The starting design is a nanobody that sets its three CDR loops and part of its framework against a YceD family protein from Streptococcus, or possibly one domain of that protein. Every structure here is a computer model, and every verdict on binding is a prediction drawn from the modeled interface, with nothing measured.

Target sequence: MKLNIQEIRKQSEGLNFEQTLDLVDDLRARNQEILDVKDILAVGKVQYEDRMYFLDYQLSYTIVLASSRSMEPVELVESYPVTEVFMEGATNHLNQEIVDDDLVLPIENGALDLAESVSDNILL

Starting nanobody, numbered sequentially along the chain rather than by an antibody scheme: EVQLVESGGGLVQAGESLRLSCAASGSLSRIISMGWYRQPPGKQREGVAAILSNDRTLYAESVKGRFAISKANAKNTVYLQMNSLRPEDTAVYYCKVMTFDGDYWGQGTQVTVSS

A model of the two together, with the target as the first chain:
Amino acid sequence: MKLNIQEIRKQSEGLNFEQTLDLVDDLRARNQEILDVKDILAVGKVQYEDRMYFLDYQLSYTIVLASSRSMEPVELVESYPVTEVFMEGATNHLNQEIVDDDLVLPIENGALDLAESVSDNILL
Amino acid sequence: EVQLVESGGGLVQAGESLRLSCAASGSLSRIISMGWYRQPPGKQREGVAAILSNDRTLYAESVKGRFAISKANAKNTVYLQMNSLRPEDTAVYYCKVMTFDGDYWGQGTQVTVSS
Repeated sequence: MKLNIQEIRKQSEGLNFEQTLDLVDDLRARNQEILDVKDILAVGKVQYEDRMYFLDYQLSYTIVLASSRSMEPVELVESYPVTEVFMEGATNHLNQEIVDDDLVLPIENGALDLAESVSDNILL
Repeated sequence: EVQLVESGGGLVQAGESLRLSCAASGSLSRIISMGWYRQPPGKQREGVAAILSNDRTLYAESVKGRFAISKANAKNTVYLQMNSLRPEDTAVYYCKVMTFDGDYWGQGTQVTVSS
């Protein structure tokens, strides 16, 4: 699910979203301990201010993990806020290289990728 | 012309603290972000912390809970309080100031943490 920067800029109070996501196949490919991730819900807002896009949402999901110490899988219910800041790659645009920045994320293809944000935060 | 003056680096032992400062001067348009980046030996420059014009703070995961960023708007100065320092915090620390019209970098200050 992608949030278009032109649509975000049109909304002076930000663009609200309430999004369910199905990411289990991608998550399991990236972490073998994951057996299932259910009820992935992202509720929040993205807002443009001062060259930056502020992505603020509450992330909730149920994750099922393999356990070598138990005969049964472990099921955890998670809910926590996510705050991320995106910026068009102006500092590196002239060089046609994007330097990864642990603080501010680049805008690629004119959109913020909510599914990528959610996947990365679940895998933390 | 814009100048960034960094100070506060040095050599310390693991577990000790340092406070970096960076003062921005010159013809600055509106500041939207002030922050710190670091380049560990043999590695790429990485973000450490930033404070935005709306007072939001951003931290790299490796420094959360140990480092604290703050600013003095009247002085156009940003501070980085670095507590519980570890050898892996050894790096050249660069101040970065983002304005509406452009981004500016300091010259860097060496922080060395010995075990």

The nanobody's Arg30, Ile32, Ser53, Thr99 and Asp103 gather around a charged target loop containing Asp50 and Arg51. In CDR2, Leu52, Asn54 and Arg56 rest on the target's Phe54, in a strand, and Arg56 also forms a salt bridge with target Asp56. Nearby, the nanobody's Leu58 meets target Val85 and Leu103, its Met98 meets target Met87, and its framework Tyr37 hydrogen-bonds to target Asp101. Each design below mutates the running best, which begins as this sequence.

What does R56L/G102S do to the starting design?

Prediction: It binds about the same, so the start remains the running best. In CDR2, Leu56 gives up the salt bridge to target Asp56 but still covers target Phe54 and reaches Thr83. In CDR3, Ser102 only grazes target Arg51, as glycine did, while the nanobody's Ser53 loses its hydrogen bond to target Asp50. Nonpolar packing may make up for the missing polar contacts.

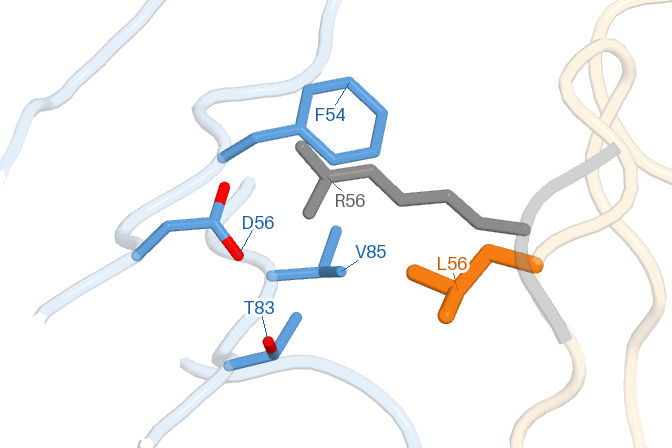
R56L near target Phe54, Asp56, Thr83 and Val85, with the old side chain in gray, the new one in orange and target residues in blue. Dashes in these pictures mark polar contacts in a single prediction; some don't hold up in repeat predictions, and the text doesn't count them.

How does CDR2 respond to two tyrosines, R56Y/L58Y?

Prediction: This design binds far worse and is set aside. The model finds no reliable placement for it, so there are no new contacts to read. Arg56 had engaged target Phe54 and Asp56, and Leu58 had fitted against target Val85 and Leu103. Two rigid rings may be hard to accommodate there, though either alone could be responsible.

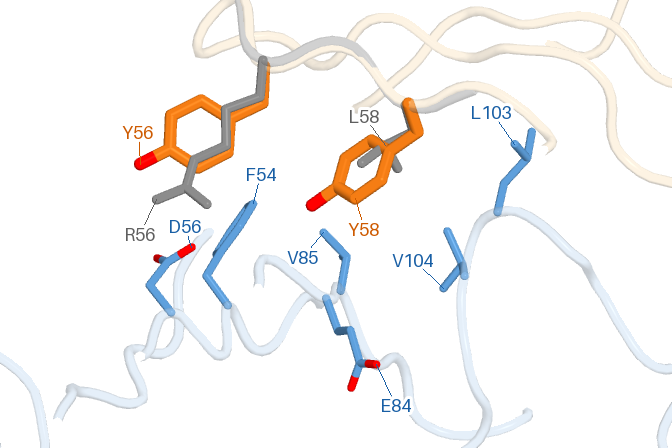
R56Y/L58Y laid onto the earlier pose, near target Phe54, Asp56, Val85 and Leu103.

What about I32L/F100Y, one mutation in CDR1 and one in CDR3?

Prediction: Binding is better, and this becomes the running best. Phe100 hardly reached target Arg51, whereas Tyr100 packs against it, makes a backbone hydrogen bond with it and also hydrogen-bonds to target Asp50. Leu32 keeps isoleucine's contact with Asp50 but lets go of Arg51, and the whole pose shifts. Tyrosine plausibly suits this loop by offering a hydroxyl for the carboxylate and a flat face for the arginine, but the gain belongs to the pair.

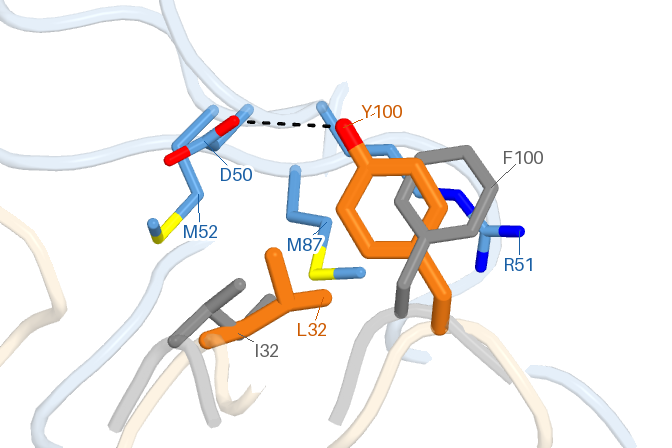
I32L/F100Y beside target Asp50, Arg51, Met52 and Met87.

What happens with isoleucine at both of those positions, L32I/Y100I?

Prediction: There is no real change in binding, and the running best stands. Ile100 loses the tyrosine's hydrogen bonds and only brushes target Arg51. However, Ile32 regains that arginine, and the nanobody's Thr99 and Asp103 recover a backbone hydrogen bond and a salt bridge to it. CDR2 sheds some packing on target Phe54 and Val85. The target loop can apparently be held in more than one way.

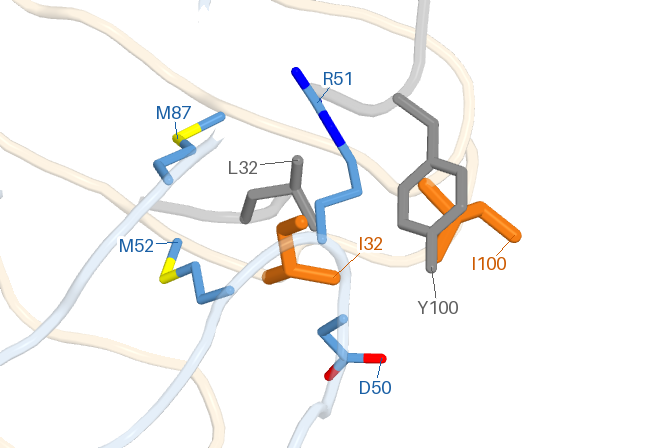
L32I/Y100I beside target Asp50, Arg51, Met52 and Met87.

How does R56G/L58K fare in CDR2?

Prediction: It binds far worse, with no trustworthy pose, and is dropped. Glycine leaves no side chain to cover target Phe54 or pair with Asp56. Lysine brings a charge to where Leu58 lay against target Val85 and Leu103. Either mutation could undermine this largely hydrophobic patch.

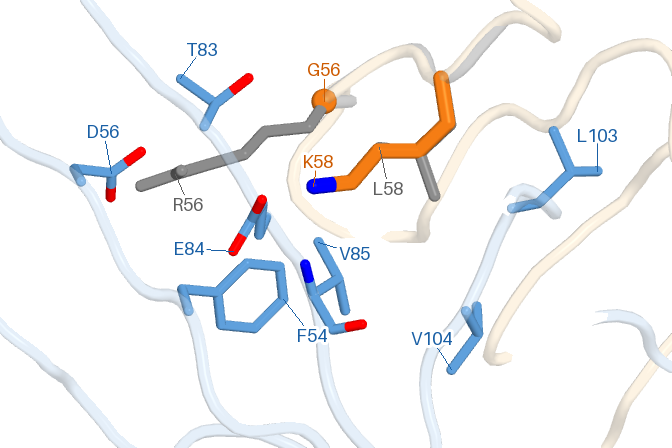
R56G/L58K laid onto the earlier pose, near target Phe54, Asp56, Val85 and Leu103.

What comes of replacing two leucines, with L32P/L52G?

Prediction: Far worse binding rules this pair out, and the model cannot dock it convincingly. Leu32 had touched target Asp50, and Leu52 had packed against target Met52, Phe54 and Val85. Proline restricts the backbone of CDR1 while glycine loosens that of CDR2, so altered loop shapes may matter as well as lost contacts.

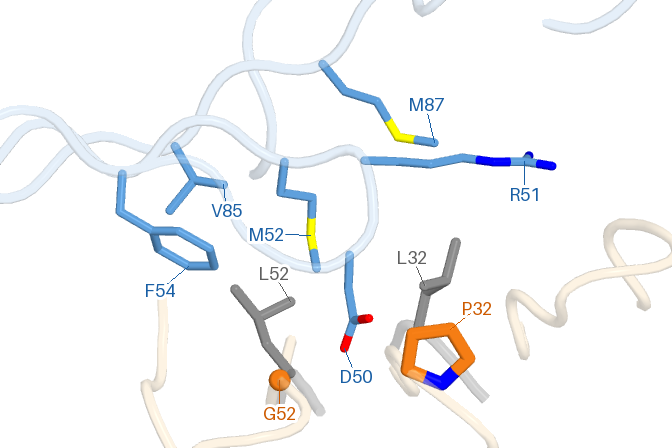
L32P/L52G laid onto the earlier pose, near target Asp50, Arg51, Met52, Phe54 and Val85.

What does R56A/Y100M do across CDR2 and CDR3?

Prediction: The design binds far worse and is not kept. No dependable pose emerges. Alanine is probably too short to replace arginine over target Phe54, and methionine lacks the ring and hydroxyl that tyrosine presented to target Arg51 and Asp50. Weakening two parts of the interface at once may be more than it can absorb.

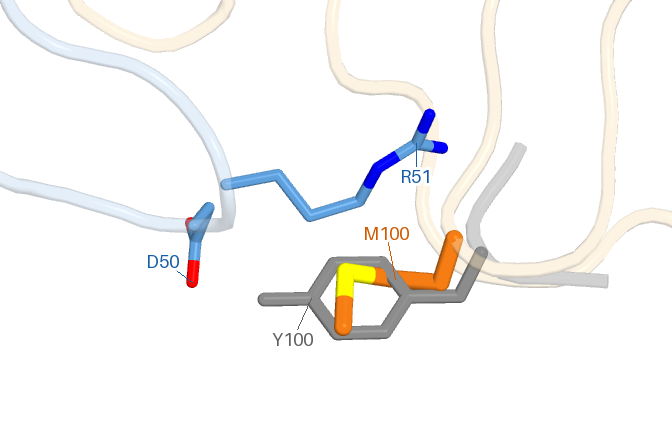
Y100M beside target Asp50 and Arg51.

And a different pair at the same positions, R56Y/Y100I?

Prediction: Binding is far worse here too, with no credible pose, so the running best is unchanged. The mutations remove the salt bridge to target Asp56 and the tyrosine's hydrogen bond to target Asp50. Ile100 was tolerated alongside Ile32, whereas Tyr56 has now appeared in two designs that lose their pose. That casts suspicion on Tyr56 without isolating it.

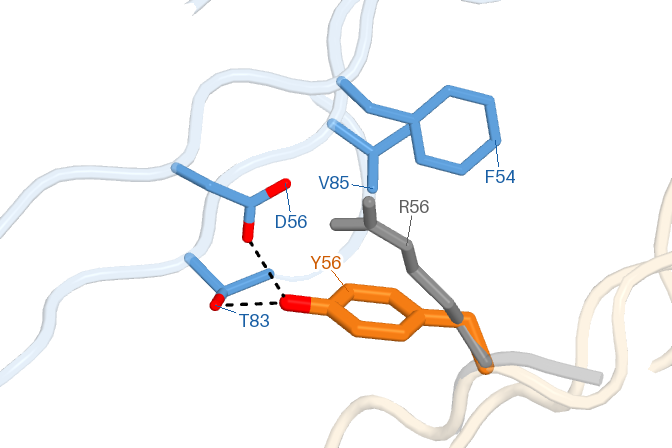
R56Y near target Phe54, Asp56, Thr83 and Val85.

How does L52I/Y100R compare with the running best?

Prediction: It binds far worse and goes no further. In CDR2, Ile52 keeps target Met52 and Phe54 but loses Val85. Arg100 forms a salt bridge with target Asp50 while giving up the tyrosine's hold on Arg51. As the pose shifts, the nanobody's Ser53 loses its hydrogen bond to Asp50, and its Arg30, Leu32 and Thr99 pick up contacts with target Glu49, Met52 and Arg51, respectively. The contacts do not explain so large a drop, but they show that extra salt bridges are no guarantee of improvement.

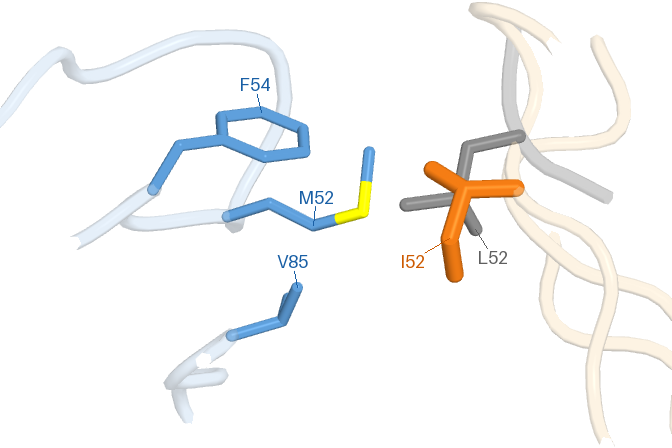
L52I against target Met52, Phe54 and Val85.

What is the effect of exchanging two arginines, R30K/R56V?

Prediction: Binding stays roughly level, and the running best is retained. In CDR1, Lys30 preserves the salt bridge to target Asp50, though not arginine's additional packing. Val56 loses the bridge to target Asp56 but stays on Phe54. Together with the earlier Leu56 design, this suggests that the charge at nanobody position 56 is dispensable when a suitable side chain covers the ring.

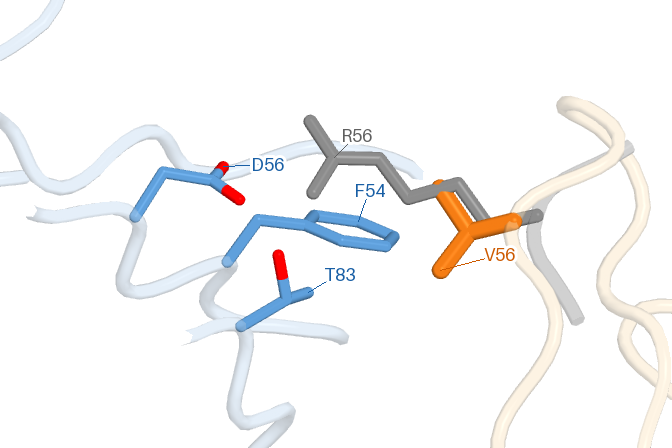
R56V near target Phe54, Asp56 and Thr83.

What follows from S33V/L52A, in CDR1 and CDR2?

Prediction: This one binds better and takes over as the running best. Ser33 had no lasting target contact, but Val33 packs against target Val104. Ala52 gives up target Val85 while still touching Met52 and Phe54. Elsewhere, the nanobody's Leu32 gains target Met87, and its Tyr37 gains packing on target Val99 and a hydrogen bond to Asp102. Valine supplies a nonpolar partner for a nonpolar residue, and alanine may let the surfaces settle together, although their contributions cannot be separated.

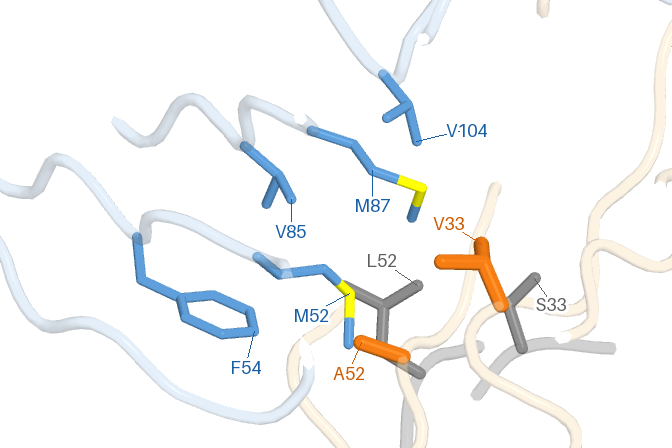
S33V/L52A among target Met52, Phe54, Val85, Met87 and Val104.

With those mutations carried forward, what does R30G/D103Y do?

Prediction: It binds worse and is passed over. Gly30 abandons the salt bridge to target Asp50. In CDR3, Asp103 had no steady partner in the running best, and Tyr103 now hydrogen-bonds to the backbone of target Ile98. Meanwhile, framework residues Tyr37, Gln44 and Arg45 lose their packing on target Val99, Asp100 and Glu97, respectively. The new hydrogen bond seems too little to repay these losses.

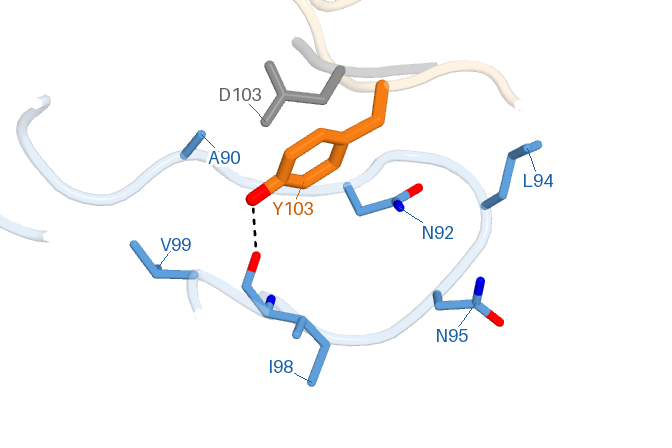
D103Y near target Leu94, Asn95, Ile98 and Val99.

Where does R56H/D103M leave the design?

Prediction: Binding is essentially unchanged, so neither mutation is adopted. His56 stays on target Phe54 and replaces the salt bridge to Asp56 with a hydrogen bond. Met103, unlike the aspartate, packs against target Leu94, Glu97 and Ile98. The framework loses the same packing as in the previous design, but Tyr37, Arg45 and Gly47 now engage target Asp101. This looks like an even exchange along the target's acidic loop.

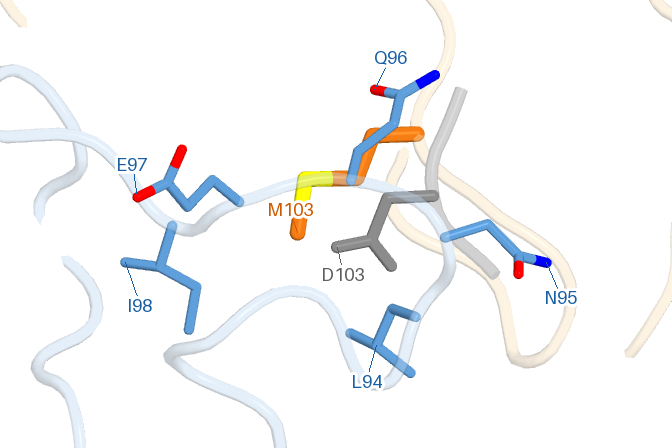
D103M near target Leu94, Glu97 and Ile98.

How does CDR2 take A50S/R56L?

Prediction: The design binds far worse, yields no believable pose and is discarded. Ala50 had packed against target Leu103, and Arg56 had engaged target Phe54 and Asp56. Since Leu56 was tolerated earlier, suspicion falls on serine, which brings a hydroxyl to a nonpolar contact. That earlier design differed at other positions, however, so the comparison is imperfect.

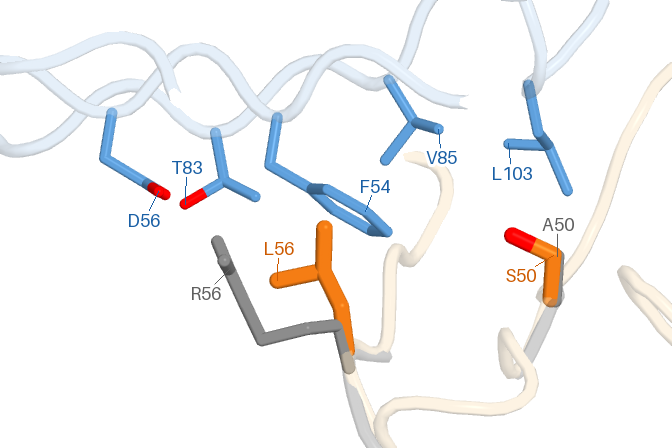
A50S/R56L laid onto the earlier pose, near target Phe54, Asp56 and Leu103.

What about the neighboring CDR2 mutations S53Y/N54Y?

Prediction: Binding comes out far worse, and the running best holds. The model cannot settle on a placement. Ser53 had only skimmed target Asp50 and Met52, while Asn54 hydrogen-bonded to target Glu49 and packed against it and Phe54. Two large rings may crowd this short loop and disrupt the asparagine's close fit.

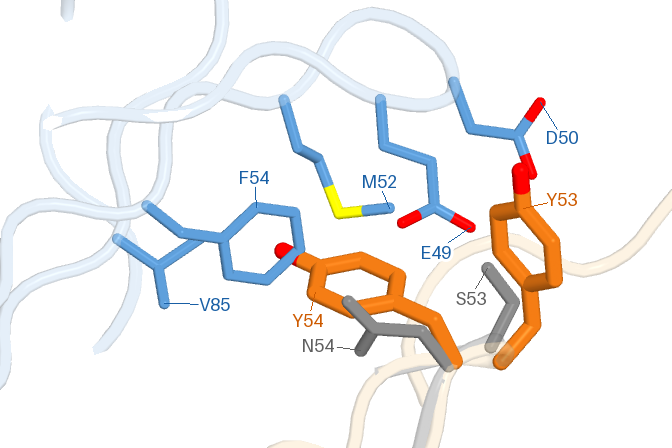
S53Y/N54Y laid onto the earlier pose, near target Glu49, Asp50, Met52 and Phe54.

What does A50G/D103R change?

Prediction: It binds worse and is left behind. Without alanine's methyl group, Gly50 scarcely reaches target Leu103, and Arg103 manages only a glancing contact with target Met87. The pose shifts, and the nanobody's Tyr37 gains Leu103, but the framework packing on target Glu97, Val99 and Asp100 is lost. Both substitutions at nanobody position 50 have accompanied a decline, which suggests that the methyl group is useful.

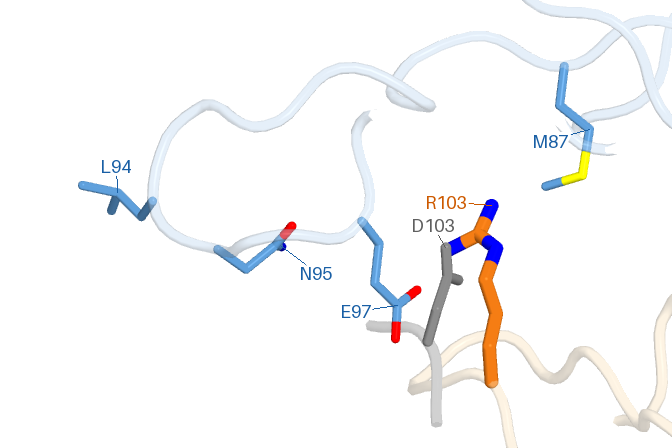
D103R near target Met87, Leu94, Asn95 and Glu97.

The best design overall is I32L/S33V/L52A/F100Y. It is predicted to bind far better than the start, with moderate confidence in the modeled interface.

Final nanobody: EVQLVESGGGLVQAGESLRLSCAASGSLSRILVMGWYRQPPGKQREGVAAIASNDRTLYAESVKGRFAISKANAKNTVYLQMNSLRPEDTAVYYCKVMTYDGDYWGQGTQVTVSS

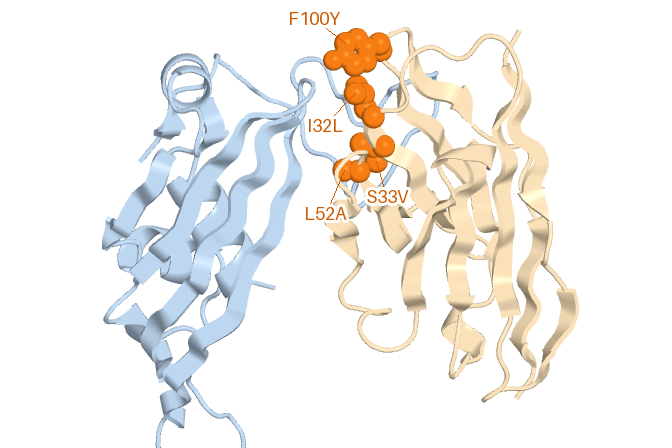
The final complex, with the target in pale blue, the nanobody in pale orange and the side chains that differ from the start as orange spheres.

The predictions favor a binder that combines compact nonpolar packing with well-placed polar contacts. At the target's Asp50 and Arg51, they favor a positive side chain at nanobody position 30, with Leu32 and Tyr100 alongside, although an isoleucine pair does about as well. Across the target's Met52, Phe54, Val85, Met87, Leu103 and Val104, they favor the nanobody's Val33, Ala50, Ala52, Leu58 and Met98. Nanobody position 54 suits a small polar residue facing target Glu49. Position 56 appears to need cover for target Phe54, which arginine, histidine, valine and leucine each provide in at least one design.

The framework contributes too, with Tyr37, Gln44 through Gly47 and Trp105 holding the target loop from Glu97 to Asp102. Because every mutation was tested in a pair, the cautions are provisional. The predictions argue against tyrosines in CDR2, glycine at positions 50, 52 or 56, alanine at 56, polar or charged replacements facing target Leu103, and mutations that cost framework contacts without replacing them.